An arginine stands on a loop of the target, an mRNA interferase from Bacillota, with an aspartate nearby and a stretch of hydrophobic side chains alongside. The binder modelled against this site is a three-helix miniprotein of 66 residues.

Target sequence: MMKENWVYCRGDIYCANLDPVVGSEQGGIRPVIVIQNDTGNKHAPTLIVATVTTRIHKKANMPTHFVIYDNPAFKEASVVQLEQIRTIDKSRIDNYLGMVSAASL

Starting binder: MALTPRQRRFREYFELGRELTGDPGLDEPSVEPLVEQLASSDGDPRQDRFVEAILEAFDEAIAERR

Here is the predicted structure of the unmutated complex.
Amino acid sequence: MMKENWVYCRGDIYCANLDPVVGSEQGGIRPVIVIQNDTGNKHAPTLIVATVTTRIHKKANMPTHFVIYDNPAFKEASVVQLEQIRTIDKSRIDNYLGMVSAASL
Amino acid sequence: MALTPRQRRFREYFELGRELTGDPGLDEPSVEPLVEQLASSDGDPRQDRFVEAILEAFDEAIAERR
Repeated sequence: MMKENWVYCRGDIYCANLDPVVGSEQGGIRPVIVIQNDTGNKHAPTLIVATVTTRIHKKANMPTHFVIYDNPAFKEASVVQLEQIRTIDKSRIDNYLGMVSAASL
Repeated sequence: MALTPRQRRFREYFELGRELTGDPGLDEPSVEPLVEQLASSDGDPRQDRFVEAILEAFDEAIAERR
């Protein structure tokens, strides 16, 4: 759980609890990347995020996936699943993992 | 209302992803506020570069598929 006055920024990577879910939604505790703009990050009680997975072989089958290489937040190359966009309450955020920059996308 | 070019690109990518995966993603009523939010960079060059990088990654992924 984040500190009370934590500042969420676009491009941040967090570990988040996505349970409970409905239907085909991805659940469990997993990394997410904040894609919401910083005005929303500052003012909304929610974040718009995309999920991240280390199952990199999925990239070849999905036009909405892209790979993050050489990021300290992950031990290995990781895939951002932009079709897995969720609006989640900030209370779902467990901890900060790092951030991406435009250069590493 | 008319979407900006950047907003239209996000909408197209979300619709394509939904079609290809069969995942519902976001339903139609919630897409408009989402694309407006995501396309906005708050006049911040760092965020502008982030958005453009995402859109370039989408374009590259689609080109590889086709």

All structures and binding changes here come from computer prediction, not laboratory measurement. Every mutation is in the binder, and each candidate is made from, and compared with, the best design so far.

## Candidate 1: positions 23 and 38

With D23E and L38V, predicted binding is greatly reduced. Originally, loop residue D23 hydrogen bonds to target S24, while L38 in helix 2 rests against target I35 and I48. The mutant cannot be placed reliably. Valine may be too short to reach both isoleucines, but neither mutation is tested alone.

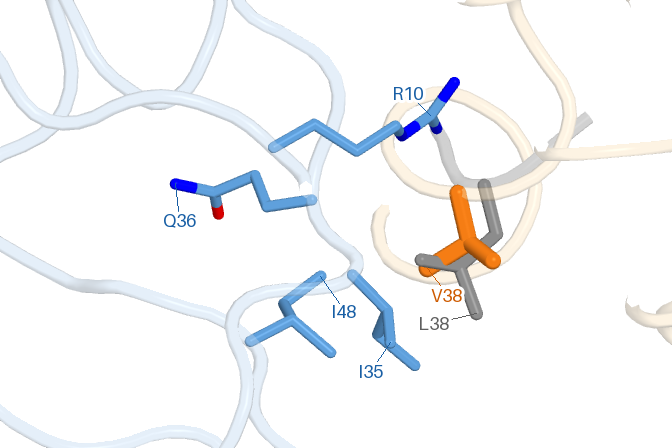
L38V near target R10, I35 and I48, with the old side chain gray, the new one orange and target residues blue. Only one of the repeated predictions is pictured each time, with dashes for its possible hydrogen bonds; only those that persist from model to model count as bonds in the text.

## Candidate 2: positions 16, 53 and 64

The combination of L16G, A53H and E64I is far inferior by the score. Beforehand, L16 grazes target P63, A53 nestles against target A102 and L105, and E64 has no lasting partner. No dependable complex emerges afterwards. Glycine could loosen helix 1, or histidine could crowd the space that alanine fills on helix 3.

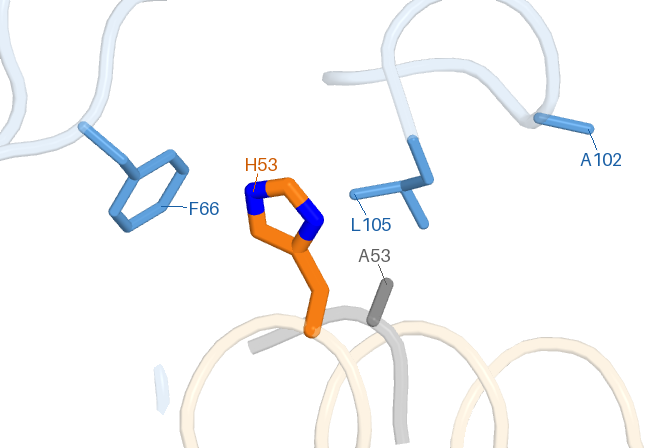
A53H beside target F66, A102 and L105.

## Candidate 3: position 58

F58Y leaves predicted binding essentially unchanged. The phenylalanine in helix 3 lies against target T64 and L82, whereas tyrosine makes no consistent contact, and binder A53 parts from target A102. The contacts do not explain why these losses cost so little. The starting design is retained.

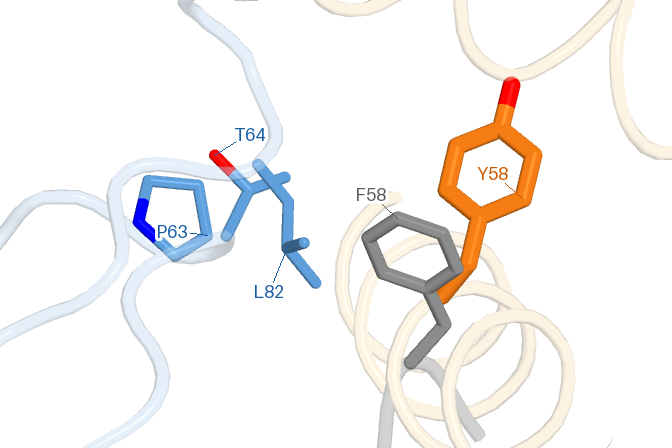
F58Y with target P63, T64 and L82.

## Candidate 4: positions 16, 42 and 65

Together, L16N, D42Q and R65E are predicted to destabilize the complex severely. Binder L16 and R65 both touch target P63, the former only lightly. From the loop before helix 3, D42 hydrogen bonds to the backbone of target D38 and T39 and to the T39 side chain. A short carboxylate suits such a cluster of donors, and glutamine may not, but the mutant's placement is too uncertain to tell.

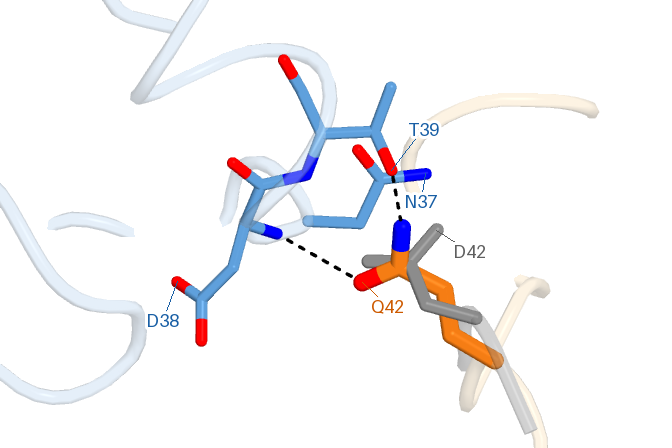
D42Q next to target N37, D38 and T39.

## Candidate 5: position 57

A57L outperforms the starting design in silico. Alanine in helix 3 reaches only target F66, while leucine reaches L82 as well, probably filling spare hydrophobic space. In helix 1, Y13 gains target L82 and L16 gains target T64, although T21 loses target M62. A57L is carried forward.

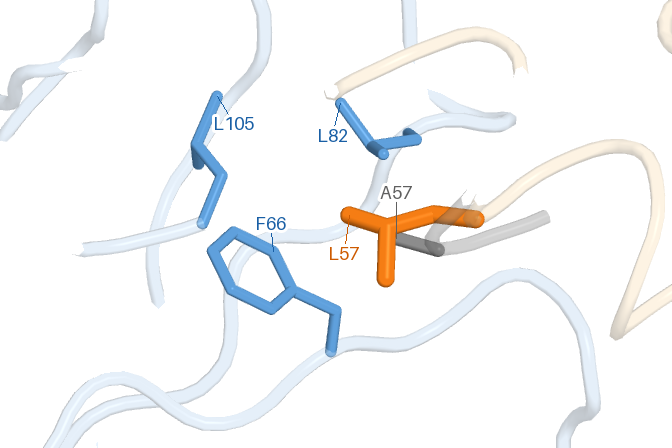
A57L among target F66, L82 and L105.

## Candidate 6: positions 20 and 54

L20I with I54F is predicted to be harmful, and the pair is dropped. In helix 1, L20 spans target M62 and P63, but isoleucine keeps only P63. In helix 3, the new phenylalanine trades target L105 for I35 and L82. Both positions stay hydrophobic, which suggests a problem of shape at one or both.

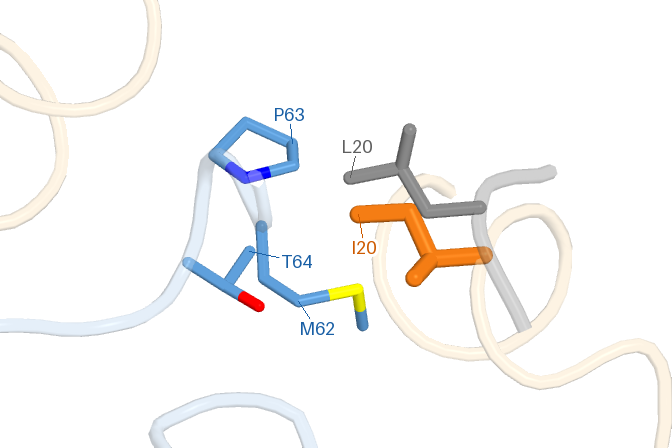
L20I alongside target M62, P63 and T64.

## Candidate 7: position 47

Q47E underperforms in silico. This helix 3 glutamine hydrogen bonds to both R10 and D38, the target's neighbouring arginine and aspartate. Glutamate forms a salt bridge with R10 but brings negative charge close to D38, and binder D42 loses its bonds to the target backbone. An amide, which both donates and accepts hydrogen bonds, seems better matched to two oppositely charged partners.

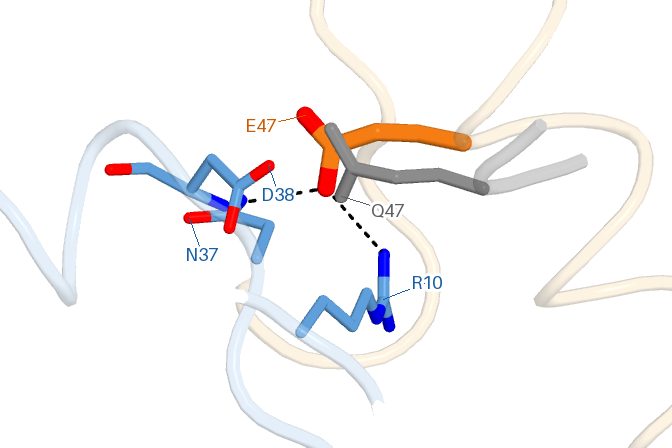
Q47E facing target R10, N37 and D38.

## Candidate 8: positions 34, 38 and 50

Predicted binding falls sharply with L34H, L38W and F50Y. The two helix 2 leucines cover target I35 and I48 between them, and F50 in helix 3 sits against target R10, G11, I35 and L105. The mutant has no trustworthy binding mode. Added bulk or polarity on this largely nonpolar surface is a plausible cause.

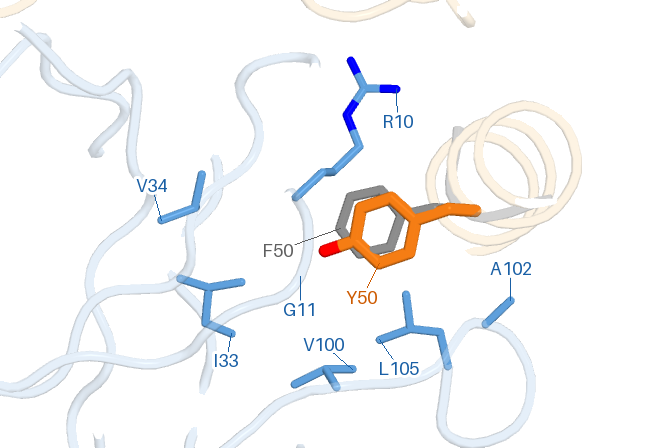
F50Y amid target residues including R10, G11, V100 and L105.

## Candidate 9: positions 42 and 47

D42T plus Q47E is predicted to be very harmful. Threonine still touches target N37 but makes none of the aspartate's hydrogen bonds, and E47 again sits near the like charge of target D38. The binder shifts, and its S40 loses a backbone bond to target R10. Since Q47E alone costs less, D42T appears to add damage of its own.

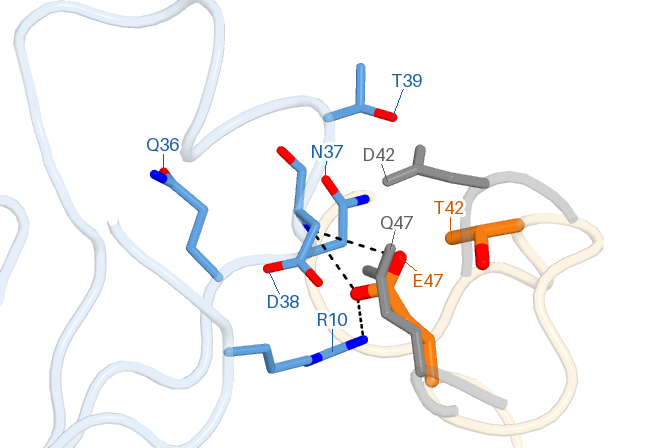
Q47E and D42T with target R10, N37, D38 and T39.

## Candidate 10: positions 16, 44 and 61

The candidate bearing L16K, D44E and A61P underperforms by a wide margin in silico. In the best design so far, L16 meets target T64, loop residue D44 lies near target D38, and A61 meets target P63. The new contacts cannot be established. Proline may disrupt helix 3, and lysine puts a charge where leucine was packing.

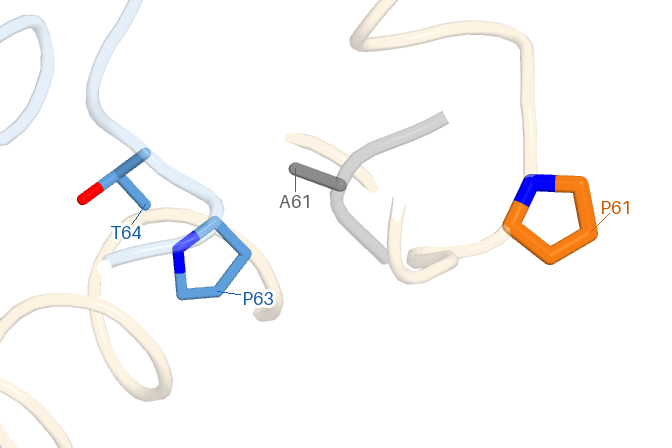
A61P near target P63 and T64, with the variant laid onto the earlier design's pose.

## Candidate 11: positions 47 and 55

Q47D with L55A is inferior by the score. Aspartate pairs with target R10, but it gives up glutamine's hydrogen bonds to target D38 and sets a like charge beside it, echoing Q47E. Position 55 has no persistent target contact before or after, though an effect on the binder's fold cannot be excluded.

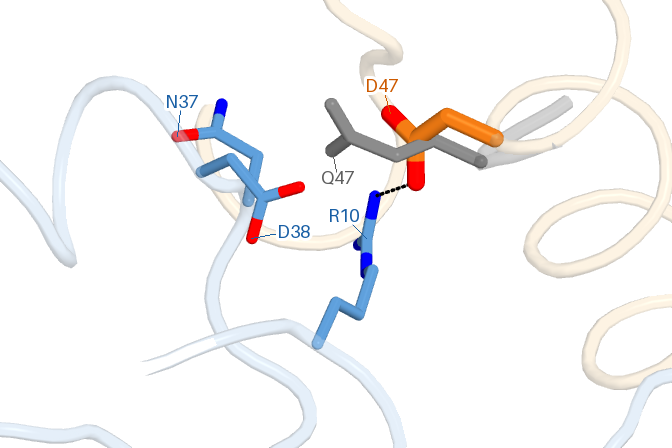
Q47D beside target R10, N37 and D38.

## Candidate 12: positions 23 and 47

D23Y and Q47N together reduce predicted binding. Binder D23 has no regular partner at this stage, and tyrosine adds contacts with target E25 and Q84. Asparagine keeps a hydrogen bond to the side chain of target D38 but loses those to its backbone and to target R10. Length may therefore matter at position 47 as well as charge, although D23Y could share the blame.

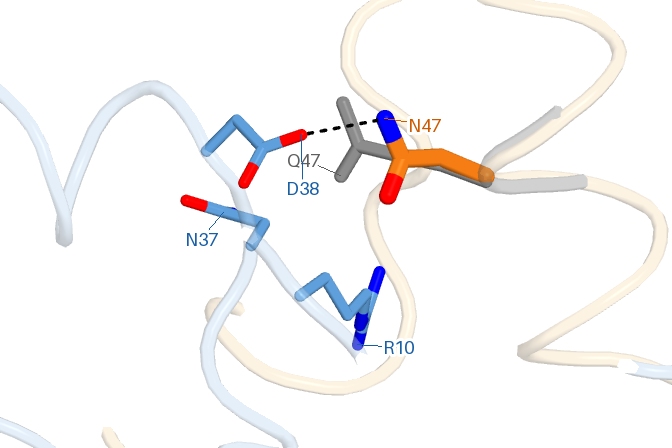
Q47N near target R10, N37 and D38.

## Candidate 13: positions 13, 21 and 25

Y13F, T21S and G25Y are jointly predicted to stabilize the complex. In helix 1, F13 keeps target T64 and L82 and adds E83, while S21 gives up target E83 and just brushes Q84. In the following loop, where glycine made no sustained contact, Y25 lies against target I85 and R86 and hydrogen bonds to T87. The extra covered surface may help, but the credit cannot be divided. All three mutations are kept.

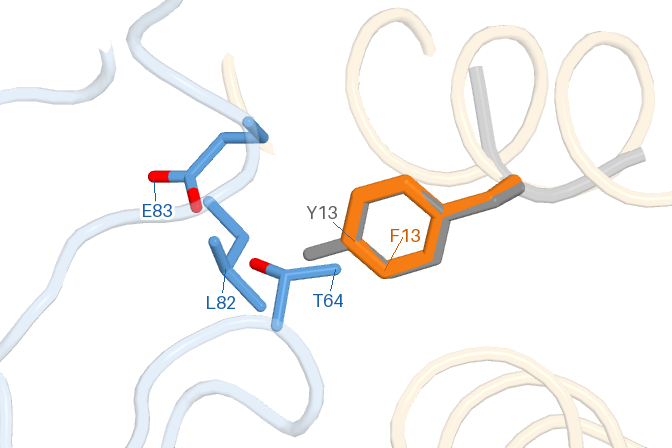
Y13F with target T64, L82 and E83.

## Candidate 14: positions 34 and 38

The pair L34E and L38Y is markedly inferior by the score. Both leucines lean on target I48, and L38 also on target I35. As with every earlier candidate that replaces L38, no reliable arrangement is found. A carboxylate and a large ring with a hydroxyl probably make poor partners for these isoleucines.

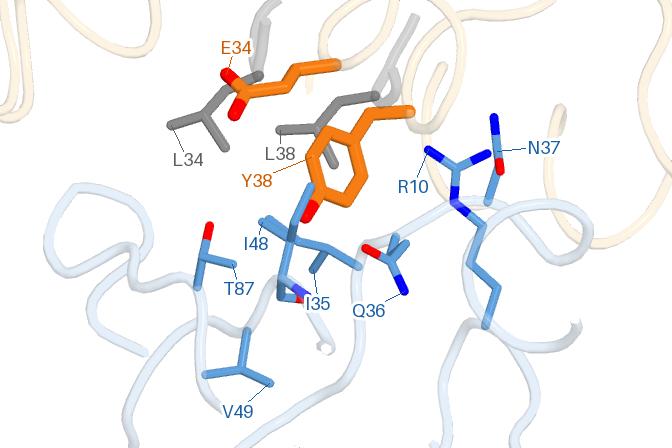
L38Y and L34E near target R10, I35 and I48, with the variant laid onto the earlier design's pose.

## Candidate 15: positions 17 and 23

With G17A and D23N, predicted binding is improved. Alanine turns a glancing contact with target E83 into a fuller one and may also steady helix 1. Position 23 exchanges the salt bridge it has by now formed with target R86 for hydrogen bonds to the backbone of target E83 and I85. Unlike aspartate, asparagine can donate to backbone carbonyls. Either mutation may be responsible, and both are carried forward.

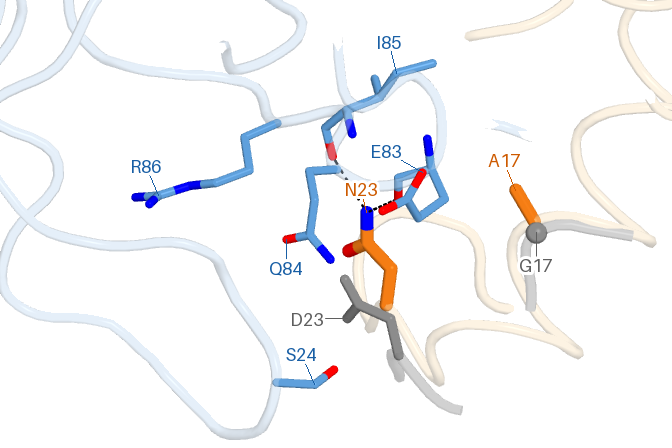
D23N and G17A alongside target S24, E83, I85 and R86.

## Candidate 16: positions 37 and 47

Q37D combined with Q47E is predicted to destabilize the complex strongly. In helix 2, aspartate preserves glutamine's packing against target Q36, N37 and I48 and its hydrogen bonds to target N37. E47 once more pairs with target R10 while approaching D38, and binder D42 loses its hold on the target backbone. Two added acids may be too much for an already acidic region.

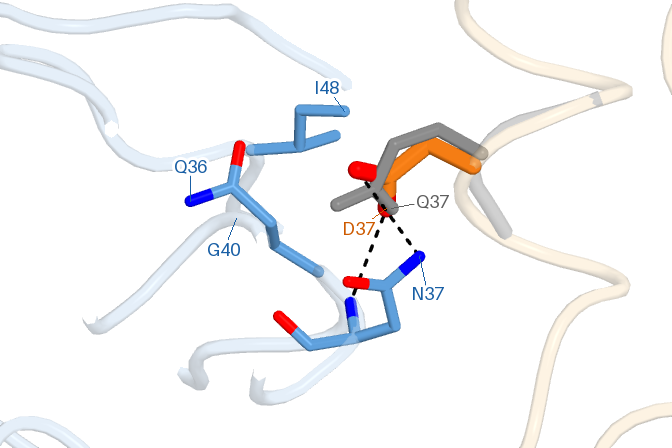
Q37D among target Q36, N37, G40 and I48.

## Candidate 17: positions 37, 44 and 64

The set Q37N, D44Y and E64M underperforms in silico. Asparagine retains the contacts of binder Q37, Y44 removes a like charge near target D38 without finding a partner, and M64 settles against target P63. These local changes do not account for the result. Elsewhere, binder L57 loses target L82 and binder A61 loses target T64, which may contribute.

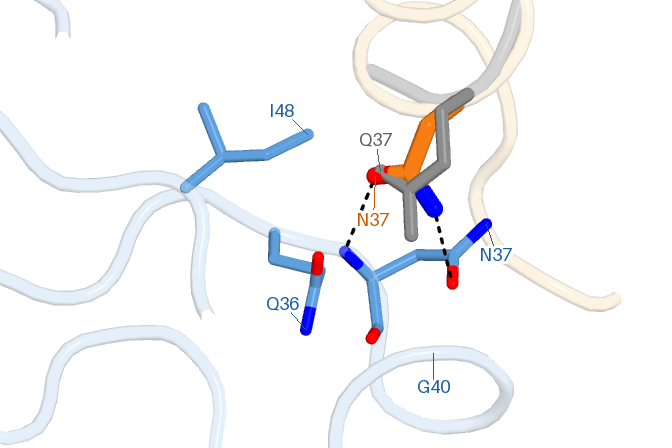
Q37N with target Q36, N37, G40 and I48.

## The resulting design

Candidate 15 is the best overall and is far superior to the start by the score, with a confidently predicted interface. It carries Y13F, G17A, T21S, D23N, G25Y and A57L.

Final binder: MALTPRQRRFREFFELARELSGNPYLDEPSVEPLVEQLASSDGDPRQDRFVEAILELFDEAIAERR

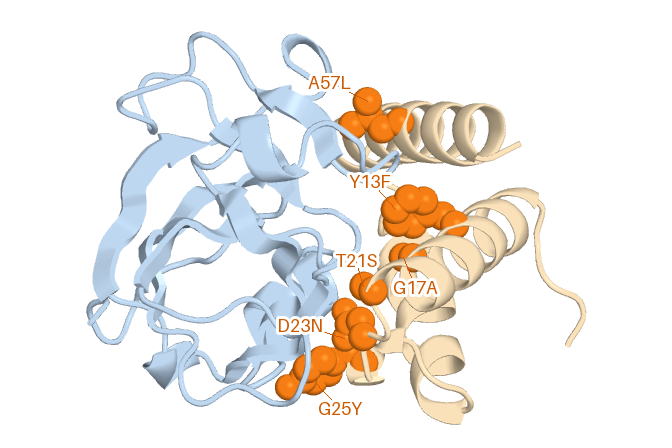
The final complex, with the target pale blue, the binder pale orange and side chains that differ from the start as orange spheres.

## What this target wants

Around target R10, N37, D38 and T39, the predictions favor a precise hydrogen bond network. Binder Q47 links R10 and D38 with a long neutral amide, binder D42 engages the target backbone, and binder Q37 bonds to target N37.

On the nonpolar surface, they favor binder leucines at 34 and 38 over target I48, F50 beside target I35 and L105, and L20 against target M62 and P63. Leucine at 57, reaching target F66 and L82, is the only predicted gain traced to a single mutation. Along target residues 82 to 86, the preferred binder combines an aromatic F13, small A17 and S21, an amide at 23 and Y25, which ends up against target E25 and R86.

The predictions disfavor an acid at binder position 47, even though it makes a salt bridge. On the weaker evidence of combined mutations, they also argue against replacing D42, shortening Q37 or Q47, altering the leucines at 34 and 38, enlarging A53, and putting glycine or proline into the contacting helices.